# Shaping a minibinder for an oxidoreductase domain

How can a small helical protein grip a surface made largely of loops, where greasy and aromatic side chains lie among positive charges and exposed backbone? That is the problem posed by this site on a bacterial pyruvate/ketoisovalerate oxidoreductase catalytic domain-containing protein. Every structure and binding outcome here comes from computation, with nothing measured.

Target sequence: MILKILLSGDGGQGIQLIADMICRVSFEAGWHVTSIPNYGLEQRGGVSLNFIQISDKKIVYPKFSKPDVLLIMSSQARERTEEYQKDSKDIKILDIKEIEDNLKKNNVSMQSYNVFCLGMITKILEEKNICKKEDVFTLIEKKLSTKLGWEENKRVWGFSILN

Starting binder, 90 residues: GFEEFVSQIGMMLFRFWKMLGDTPTYSSEKAELIDKIFMNLDKYKESGNPEHLERIIKLAREAAKDSEKLKRYVKAFTKFVRRDLKKLQQ

The predicted pose of the binder on its target:
Amino acid sequence: MILKILLSGDGGQGIQLIADMICRVSFEAGWHVTSIPNYGLEQRGGVSLNFIQISDKKIVYPKFSKPDVLLIMSSQARERTEEYQKDSKDIKILDIKEIEDNLKKNNVSMQSYNVFCLGMITKILEEKNICKKEDVFTLIEKKLSTKLGWEENKRVWGFSILN
Amino acid sequence: GFEEFVSQIGMMLFRFWKMLGDTPTYSSEKAELIDKIFMNLDKYKESGNPEHLERIIKLAREAAKDSEKLKRYVKAFTKFVRRDLKKLQQ
């Protein structure tokens, strides 16, 4: 089994945090994992990308063209990933545009959107028996519990997992 | 065999991407060329159609046009691909 996740958004939206959590939990659960960011472009205000593979077999090279899951957190990320959207019948597209009104109605801060998106991806990982949501939360708590906004992030995590 | 050939091409193209990313002329346009390269590798893996390998070579040459080191790499890559494709077809 191999799962291919492409994360995309603007710099500062926490794409690399999402990637770090997914990769750490999957590696600790015994999977082969690769994660490759788009080199050199994030610093220039461009699109932030991360290519993640999770597999029960050794991964020969860490880039792909047909994601199983595509996260889109910005309009420029949507444009940048257009070709990835066309290449798979069964791609699961998680686009912030489709959920933003609901997040605003529930008073979710834009700074916590990445935690909500991580929750959506975690449900997919758990459904595929890659990891348990409790193990992801343990990593989130370790990383974020001493930082400003923790009560909001904790609430947003709970909200993302319930649905 | 075929799977080993595809894997070797993939490893060489990943190395190419890392080298390209370290150049001072790396850009969004070149990043998109790399995307198209790996899309064609997947199409070759799925179909066995060597047209996709020729498209990869063309795209790699475009991406490498500003660097003599990368041009040499692409020449070596091209030689490897064409030689080993011929062996595979026999």
């Amino acid at each position: 089994m191999i799962l291919k996740i492409l994360l995309s958004g603007d710099g500062g939206q926490g794409i690399q945090l999402i990637a770090d959590m997914i990769c750490r939990v999957s590696f600790e659960a015994g999977w082969h994992v690769t994660s490759i960011p788009n080199y050199g472009l994030e610093q220039r205000g461009g699109v932030s990308l991360n290519f993640i593979q999770i597999s029960d077999k050794k991964i020969v090279y860490p880039k792909f063209s047909k994601p199983d899951v595509l996260l889109i957190m910005s309009s420029q990320a949507r444009e940048r990933t257009e070709e990835y959207q066309k290449d798979s019948k069964d791609i699961k597209i998680l686009d912030i545009k489709e959920i933003e009104d609901n997040l605003k109605k529930n008073n979710v801060s834009m700074q916590s959107y990445n935690v909500f998106c991580l929750g959506m991806i975690t449900k997919i990982l758990e459904e595929k028996n890659i990891c348990k949501k409790e193990d992801v939360f343990t990593l989130i708590e370790k990383k974020l519990s001493t930082k400003l906004g923790w009560e909001e992030n904790k609430r947003v995590w709970g909200f993302s997992i319930l649905n | 065999g075929f799977e080993e050939f595809v894997s070797q091409i993939g490893m060489m193209l990943f190395r190419f991407w890392k080298m390209l990313g370290d150049t001072p002329t790396y850009s969004s346009e070149k990043a998109e060329l790399i995307d198209k390269i790996f899309m064609n590798l997947d199409k070759y893996k799925e179909s066995g159609n060597p047209e996709h390998l020729e498209r990869i070579i063309k795209l790699a040459r475009e991406a490498a046009k500003d660097s003599e080191k990368l041009k040499r790499y692409v020449k070596a890559f091209t030689k490897f691909v064409r030689r080993d494709l011929k062996k595979l077809q026999q």

The binder's first helix lays Met11, Phe14 and Trp17 across target Ile36, Val60, Pro62 and Lys63. Its second helix meets the target's loop from Tyr61 to Lys66 and the helical residues Arg80, Glu83 and Tyr84. Each variant is built on, and compared with, the best design so far, called the baseline.

## 1. What does p.Ser7Asn + p.Lys43Asn do?

Predicted affinity is much higher, and this variant becomes the baseline. Binder Ser7 only grazes target Val60 and Tyr61, whereas Asn7 rests against Val60. Binder Lys43 has no steady partner, while Asn43 brushes target Lys66 and Asp87. Binder Ile34 loses contact with target Lys63. Closer packing at position 7 may help, but neither replacement is tested alone.

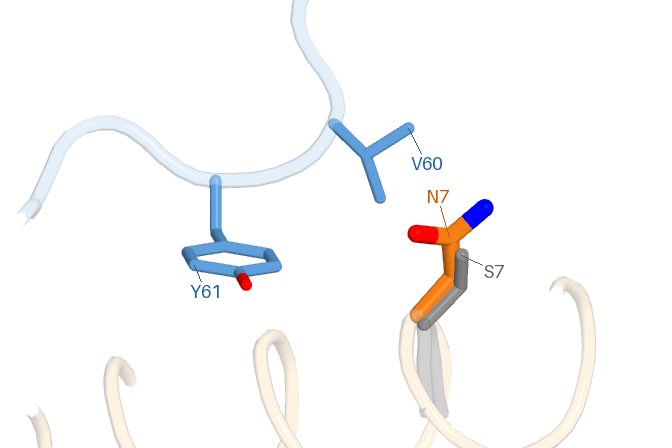
The p.Ser7Asn replacement, with the old side chain in gray, the new in orange, and target Val60 and Tyr61 in blue. Throughout, dashed lines are the polar contacts of just the one model drawn; the text counts only contacts that most of the models share.

## 2. How does p.Ser28Leu fare?

It gives a better predicted binder and is kept. The serine lightly touches target Leu41, and the leucine lightly touches target Arg80, which hardly explains the gain. Leucine's greater helical tendency may steady the second helix.

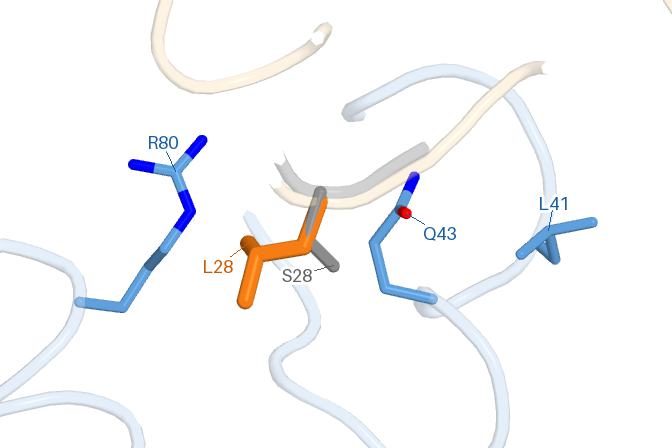
The p.Ser28Leu replacement with target Leu41, Gln43 and Arg80.

## 3. What follows from p.Gly21Glu?

Predicted affinity is higher, so Glu21 joins the baseline. Where glycine scarcely reaches target Tyr39, glutamate lies against it and hydrogen-bonds to its backbone. Binder Lys18 gains a hydrogen bond to the backbone of target Pro37, while binder Trp17, Lys18 and Tyr26 give up their packing against Tyr39. Satisfying the target's backbone groups appears to be worth that trade.

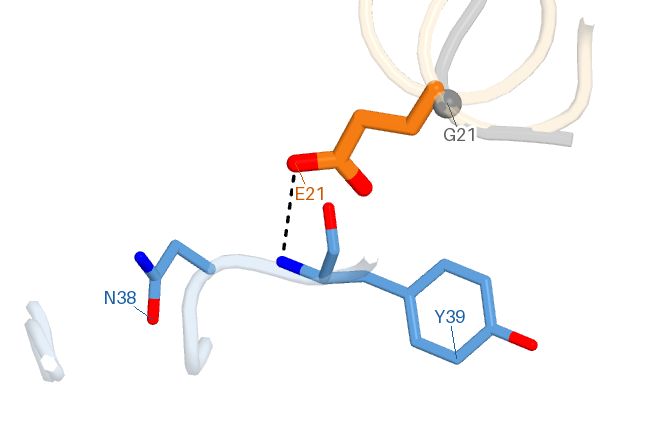
The p.Gly21Glu replacement beside target Asn38 and Tyr39.

## 4. What happens with p.Asp35Glu + p.Asp42Glu?

The variant is a far poorer predicted binder and is set aside. Binder Asp35 forms salt bridges with target Lys63 and Arg80 and hydrogen-bonds to Tyr84, while binder Asp42 bonds to the side chain and backbone of target Ser65. With the glutamates, no reliable complex is modelled. Charge is unchanged, so extra length at one or both positions is the likely problem.

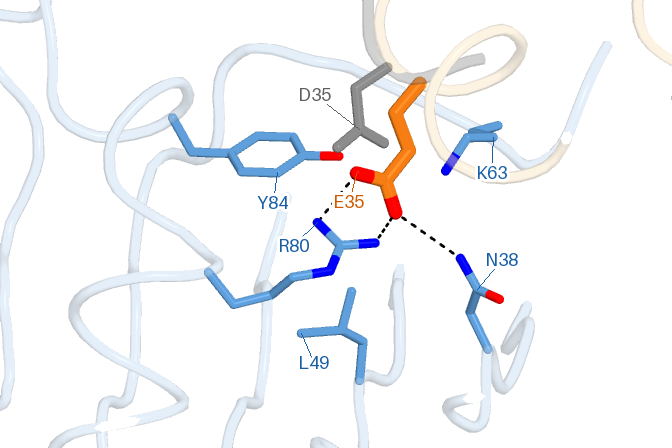
The p.Asp35Glu replacement among target residues including Lys63, Arg80 and Tyr84.

## 5. What is the effect of p.Phe38Ala?

Predicted affinity is far lower, and the baseline stands. Binder Phe38 presses against target Tyr61 and Lys63, but the alanine variant cannot be placed with confidence. A methyl group presumably leaves much of the ring's space empty.

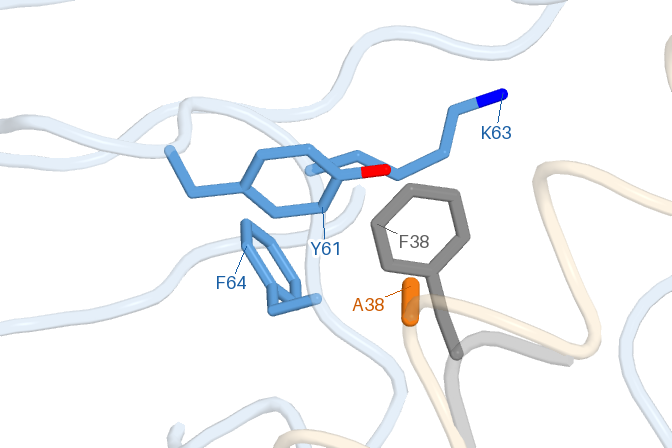
The p.Phe38Ala replacement with target Tyr61, Lys63 and Phe64.

## 6. How does p.Phe38Tyr compare?

It is a poorer predicted binder and is not kept. Tyrosine retains phenylalanine's contacts with target Tyr61 and Lys63, yet binder Glu21 loses its bond to the target Tyr39 backbone. Accommodating the hydroxyl may shift the binder enough to disturb the other helix's contacts.

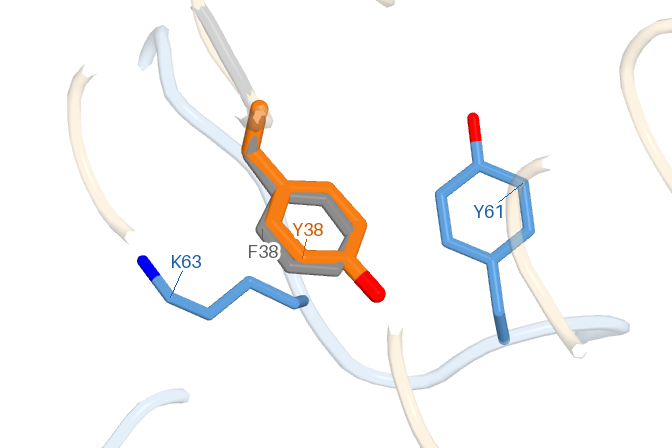
The p.Phe38Tyr replacement beside target Tyr61 and Lys63.

## 7. What does p.Phe38Leu do?

Predicted affinity is much lower, so the binder keeps Phe38. Its packing against target Tyr61 and Lys63 gives way to an uncertain placement. Alongside the alanine and tyrosine results, this suggests that hydrophobicity is not enough: a flat ring without a hydroxyl seems to fit best.

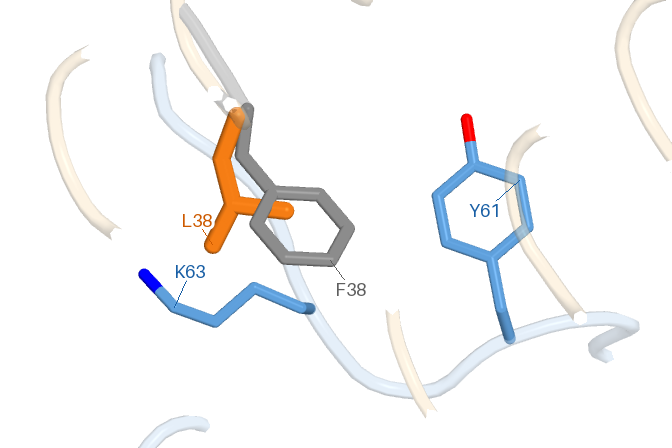
The p.Phe38Leu variant overlaid on the baseline pose, with target Tyr61 and Lys63.

## 8. What comes of p.Leu41Asp?

A far poorer predicted binder results, and it is dropped. Binder Leu41 sits against target Tyr61, whereas aspartate yields no dependable arrangement of the complex. A short, charged group probably covers the ring poorly and is costly to strip of water.

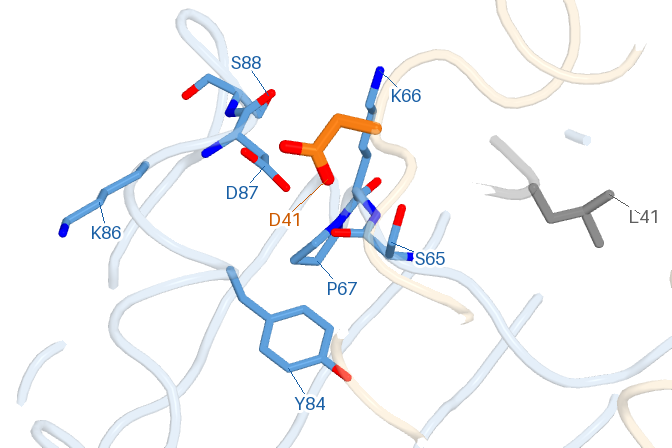
The p.Leu41Asp variant overlaid on the baseline pose, with target residues including Ser65, Lys66 and Tyr84.

## 9. How does p.Phe14Pro + p.Lys18Gly fare?

Predicted affinity is far lower, and neither replacement is kept. In the baseline, binder Phe14 contacts target Ile36 and Pro62, and binder Lys18 bonds to the target Pro37 backbone. The variant has no trustworthy docking position. Both proline and glycine tend to destabilize helices, so lost side chains, a disturbed helix or both could be responsible.

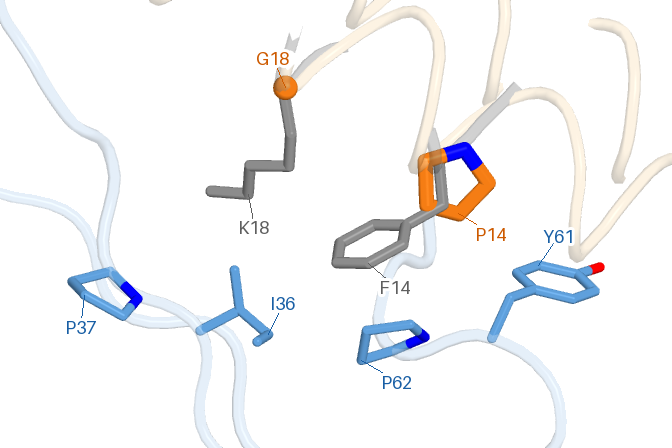
The p.Phe14Pro + p.Lys18Gly variant overlaid on the baseline pose, with target Ile36, Pro37, Tyr61 and Pro62.

## 10. What happens with p.Asn7Glu + p.Phe38Tyr?

This pair makes a much poorer predicted binder and is set aside. Binder position 7 still meets target Val60, and position 38 still meets target Tyr61 and Lys63. However, binder Lys18 and Glu21 lose their bonds to the target backbone, and Glu21 no longer lies against target Tyr39. Since p.Phe38Tyr alone costs less, Glu7 probably adds to the harm in this combination.

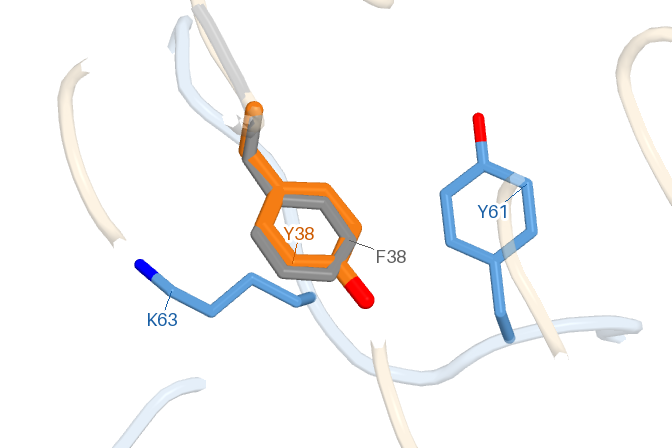
The p.Phe38Tyr replacement in this pair, with target Tyr61 and Lys63.

## 11. What is the effect of p.Leu41Lys?

Predicted affinity is far lower, and leucine stays. Lysine keeps the packing against target Tyr61 and adds a hydrogen bond to it, but binder Phe38 loses its own contact with that residue. With either charge faring badly, binder position 41 appears to need a nonpolar side chain.

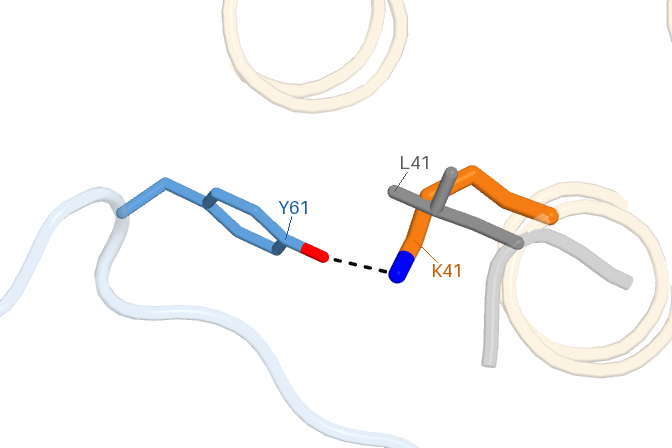
The p.Leu41Lys replacement beside target Tyr61.

## 12. What follows from p.Gly10Asp + p.Glu21Ser?

The result is a far poorer predicted binder, leaving the baseline unchanged. Binder Gly10 just brushes target Tyr61, and binder Glu21 engages target Tyr39; the variant's position on the target is uncertain. Aspartate might crowd Tyr61, or serine might fall short of Tyr39, but their effects cannot be separated.

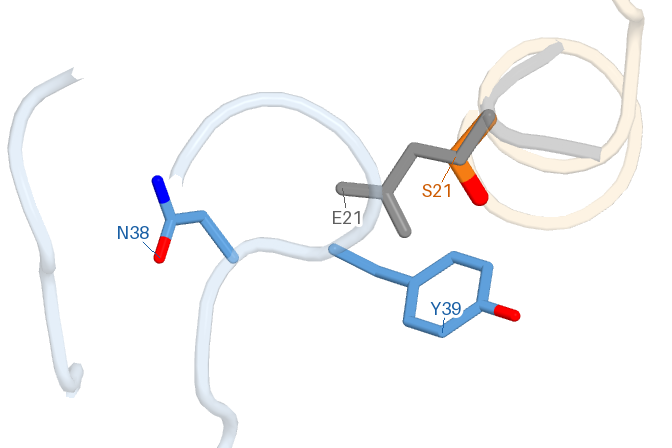
The p.Glu21Ser replacement, with the variant overlaid on the baseline pose beside target Asn38 and Tyr39.

## 13. How does p.Ala31Asp compare?

Predicted affinity is lower, so alanine remains. Binder Ala31 only skims target Leu41 and Arg80, whereas aspartate packs against the former and forms a salt bridge with the latter. Meanwhile, binder Trp17 loses target Phe51, and binder Lys18 and Glu21 lose their bonds to the target backbone. These losses seem to outweigh the new charge pair.

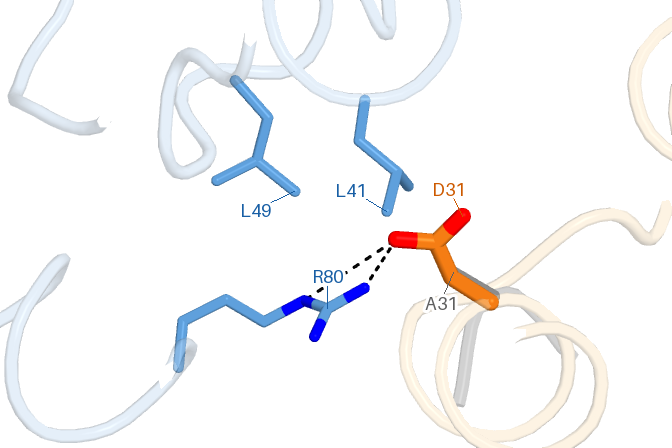
The p.Ala31Asp replacement with target Leu41, Leu49 and Arg80.

## 14. What does p.Asp22Lys do?

It makes a better predicted binder, which becomes the baseline. Neither side chain contacts the target consistently, so direct contacts do not explain the gain. One possibility is that lysine suits the C-terminal end of the first helix, where the helix dipole favors positive charge.

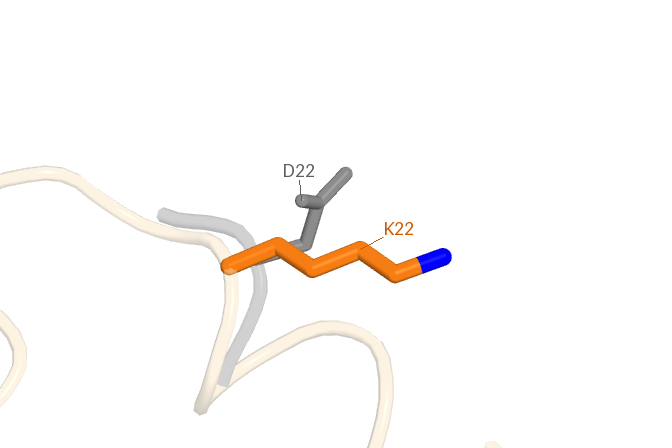
The p.Asp22Lys replacement, with no target residue near enough to draw.

## 15. What comes of p.Glu21Phe?

Predicted affinity is much lower, and glutamate is retained. Phenylalanine still lies against target Tyr39, but its ring cannot replace the hydrogen bond to that backbone. Binder Trp17 also parts from target Phe51, and binder Lys18 loses its bond to target Pro37. Of the residues tried here, glutamate seems best able to combine reach with hydrogen bonding.

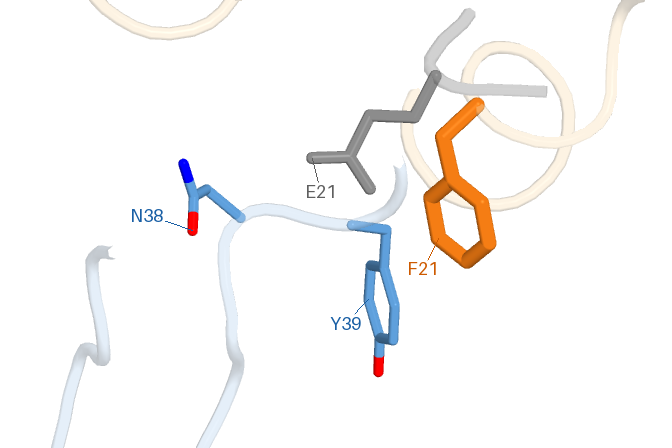
The p.Glu21Phe replacement beside target Asn38 and Tyr39.

## 16. How does p.Asp35Ser + p.Glu46Gln fare?

It is a far poorer predicted binder and is dropped. Binder Asp35 pairs with target Lys63 and Arg80, and binder Glu46 with target Lys66. With both charges removed, no convincing complex is modelled. Lost salt bridges are a plausible cause, though each replacement's share is unknown.

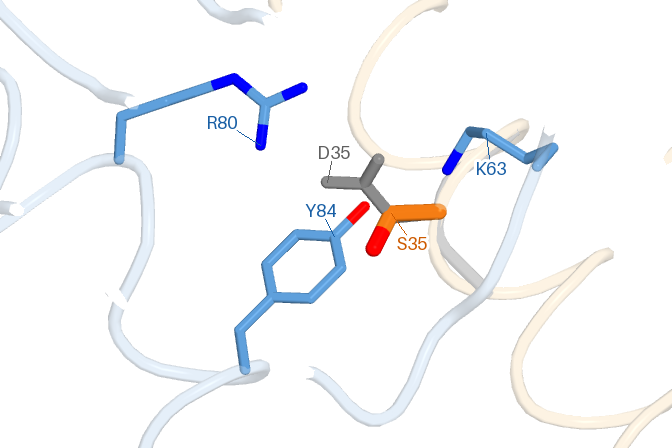
The p.Asp35Ser replacement, with the variant overlaid on the baseline pose near target Lys63, Arg80 and Tyr84.

## What this target asks of a binder

The best design is variant 14, carrying p.Ser7Asn + p.Gly21Glu + p.Asp22Lys + p.Ser28Leu + p.Lys43Asn. Its predicted affinity is far higher than that of the starting binder, and its interface is modelled with confidence.

Its sequence: GFEEFVNQIGMMLFRFWKMLEKTPTYSLEKAELIDKIFMNLDNYKESGNPEHLERIIKLAREAAKDSEKLKRYVKAFTKFVRRDLKKLQQ

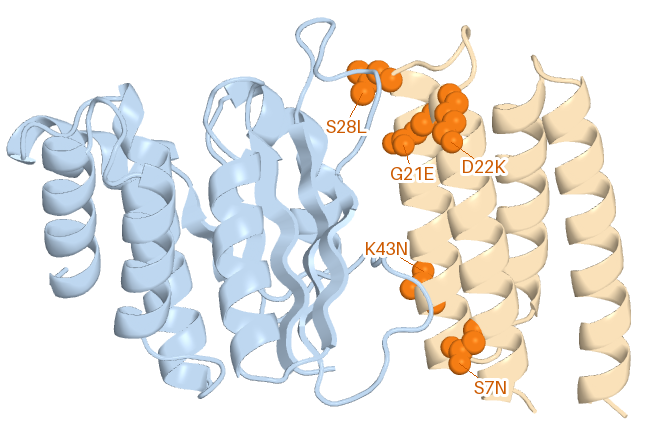
The whole final complex, with the target in pale blue, the binder in pale orange, and side chains that differ from the start as orange spheres.

The predictions favor nonpolar packing around target Tyr61, with phenylalanine at binder position 38 and leucine at 41. Binder Met11, Phe14 and Trp17 extend that packing over target Val60, Pro62, Ile36 and Phe51, although none is varied alone. Glutamate is preferred at binder position 21, where it and Lys18 bond to the backbone of target Tyr39 and Pro37, respectively.

On the evidence of paired replacements, the predictions also favor binder Asp35, Asp42 and Glu46 facing target Lys63, Arg80, Ser65 and Lys66, as well as asparagines at binder positions 7 and 43. Binder Lys22 and Leu28 help with little or no direct contact.

They disfavor shrinking or hydroxylating binder Phe38, placing a charge at 41 or phenylalanine at 21, lengthening or neutralizing the tested acid pairs, and putting proline and glycine together at 14 and 18. A new hydrogen bond or salt bridge can come with lower predicted affinity when contacts elsewhere are lost, so judge each replacement across the whole interface.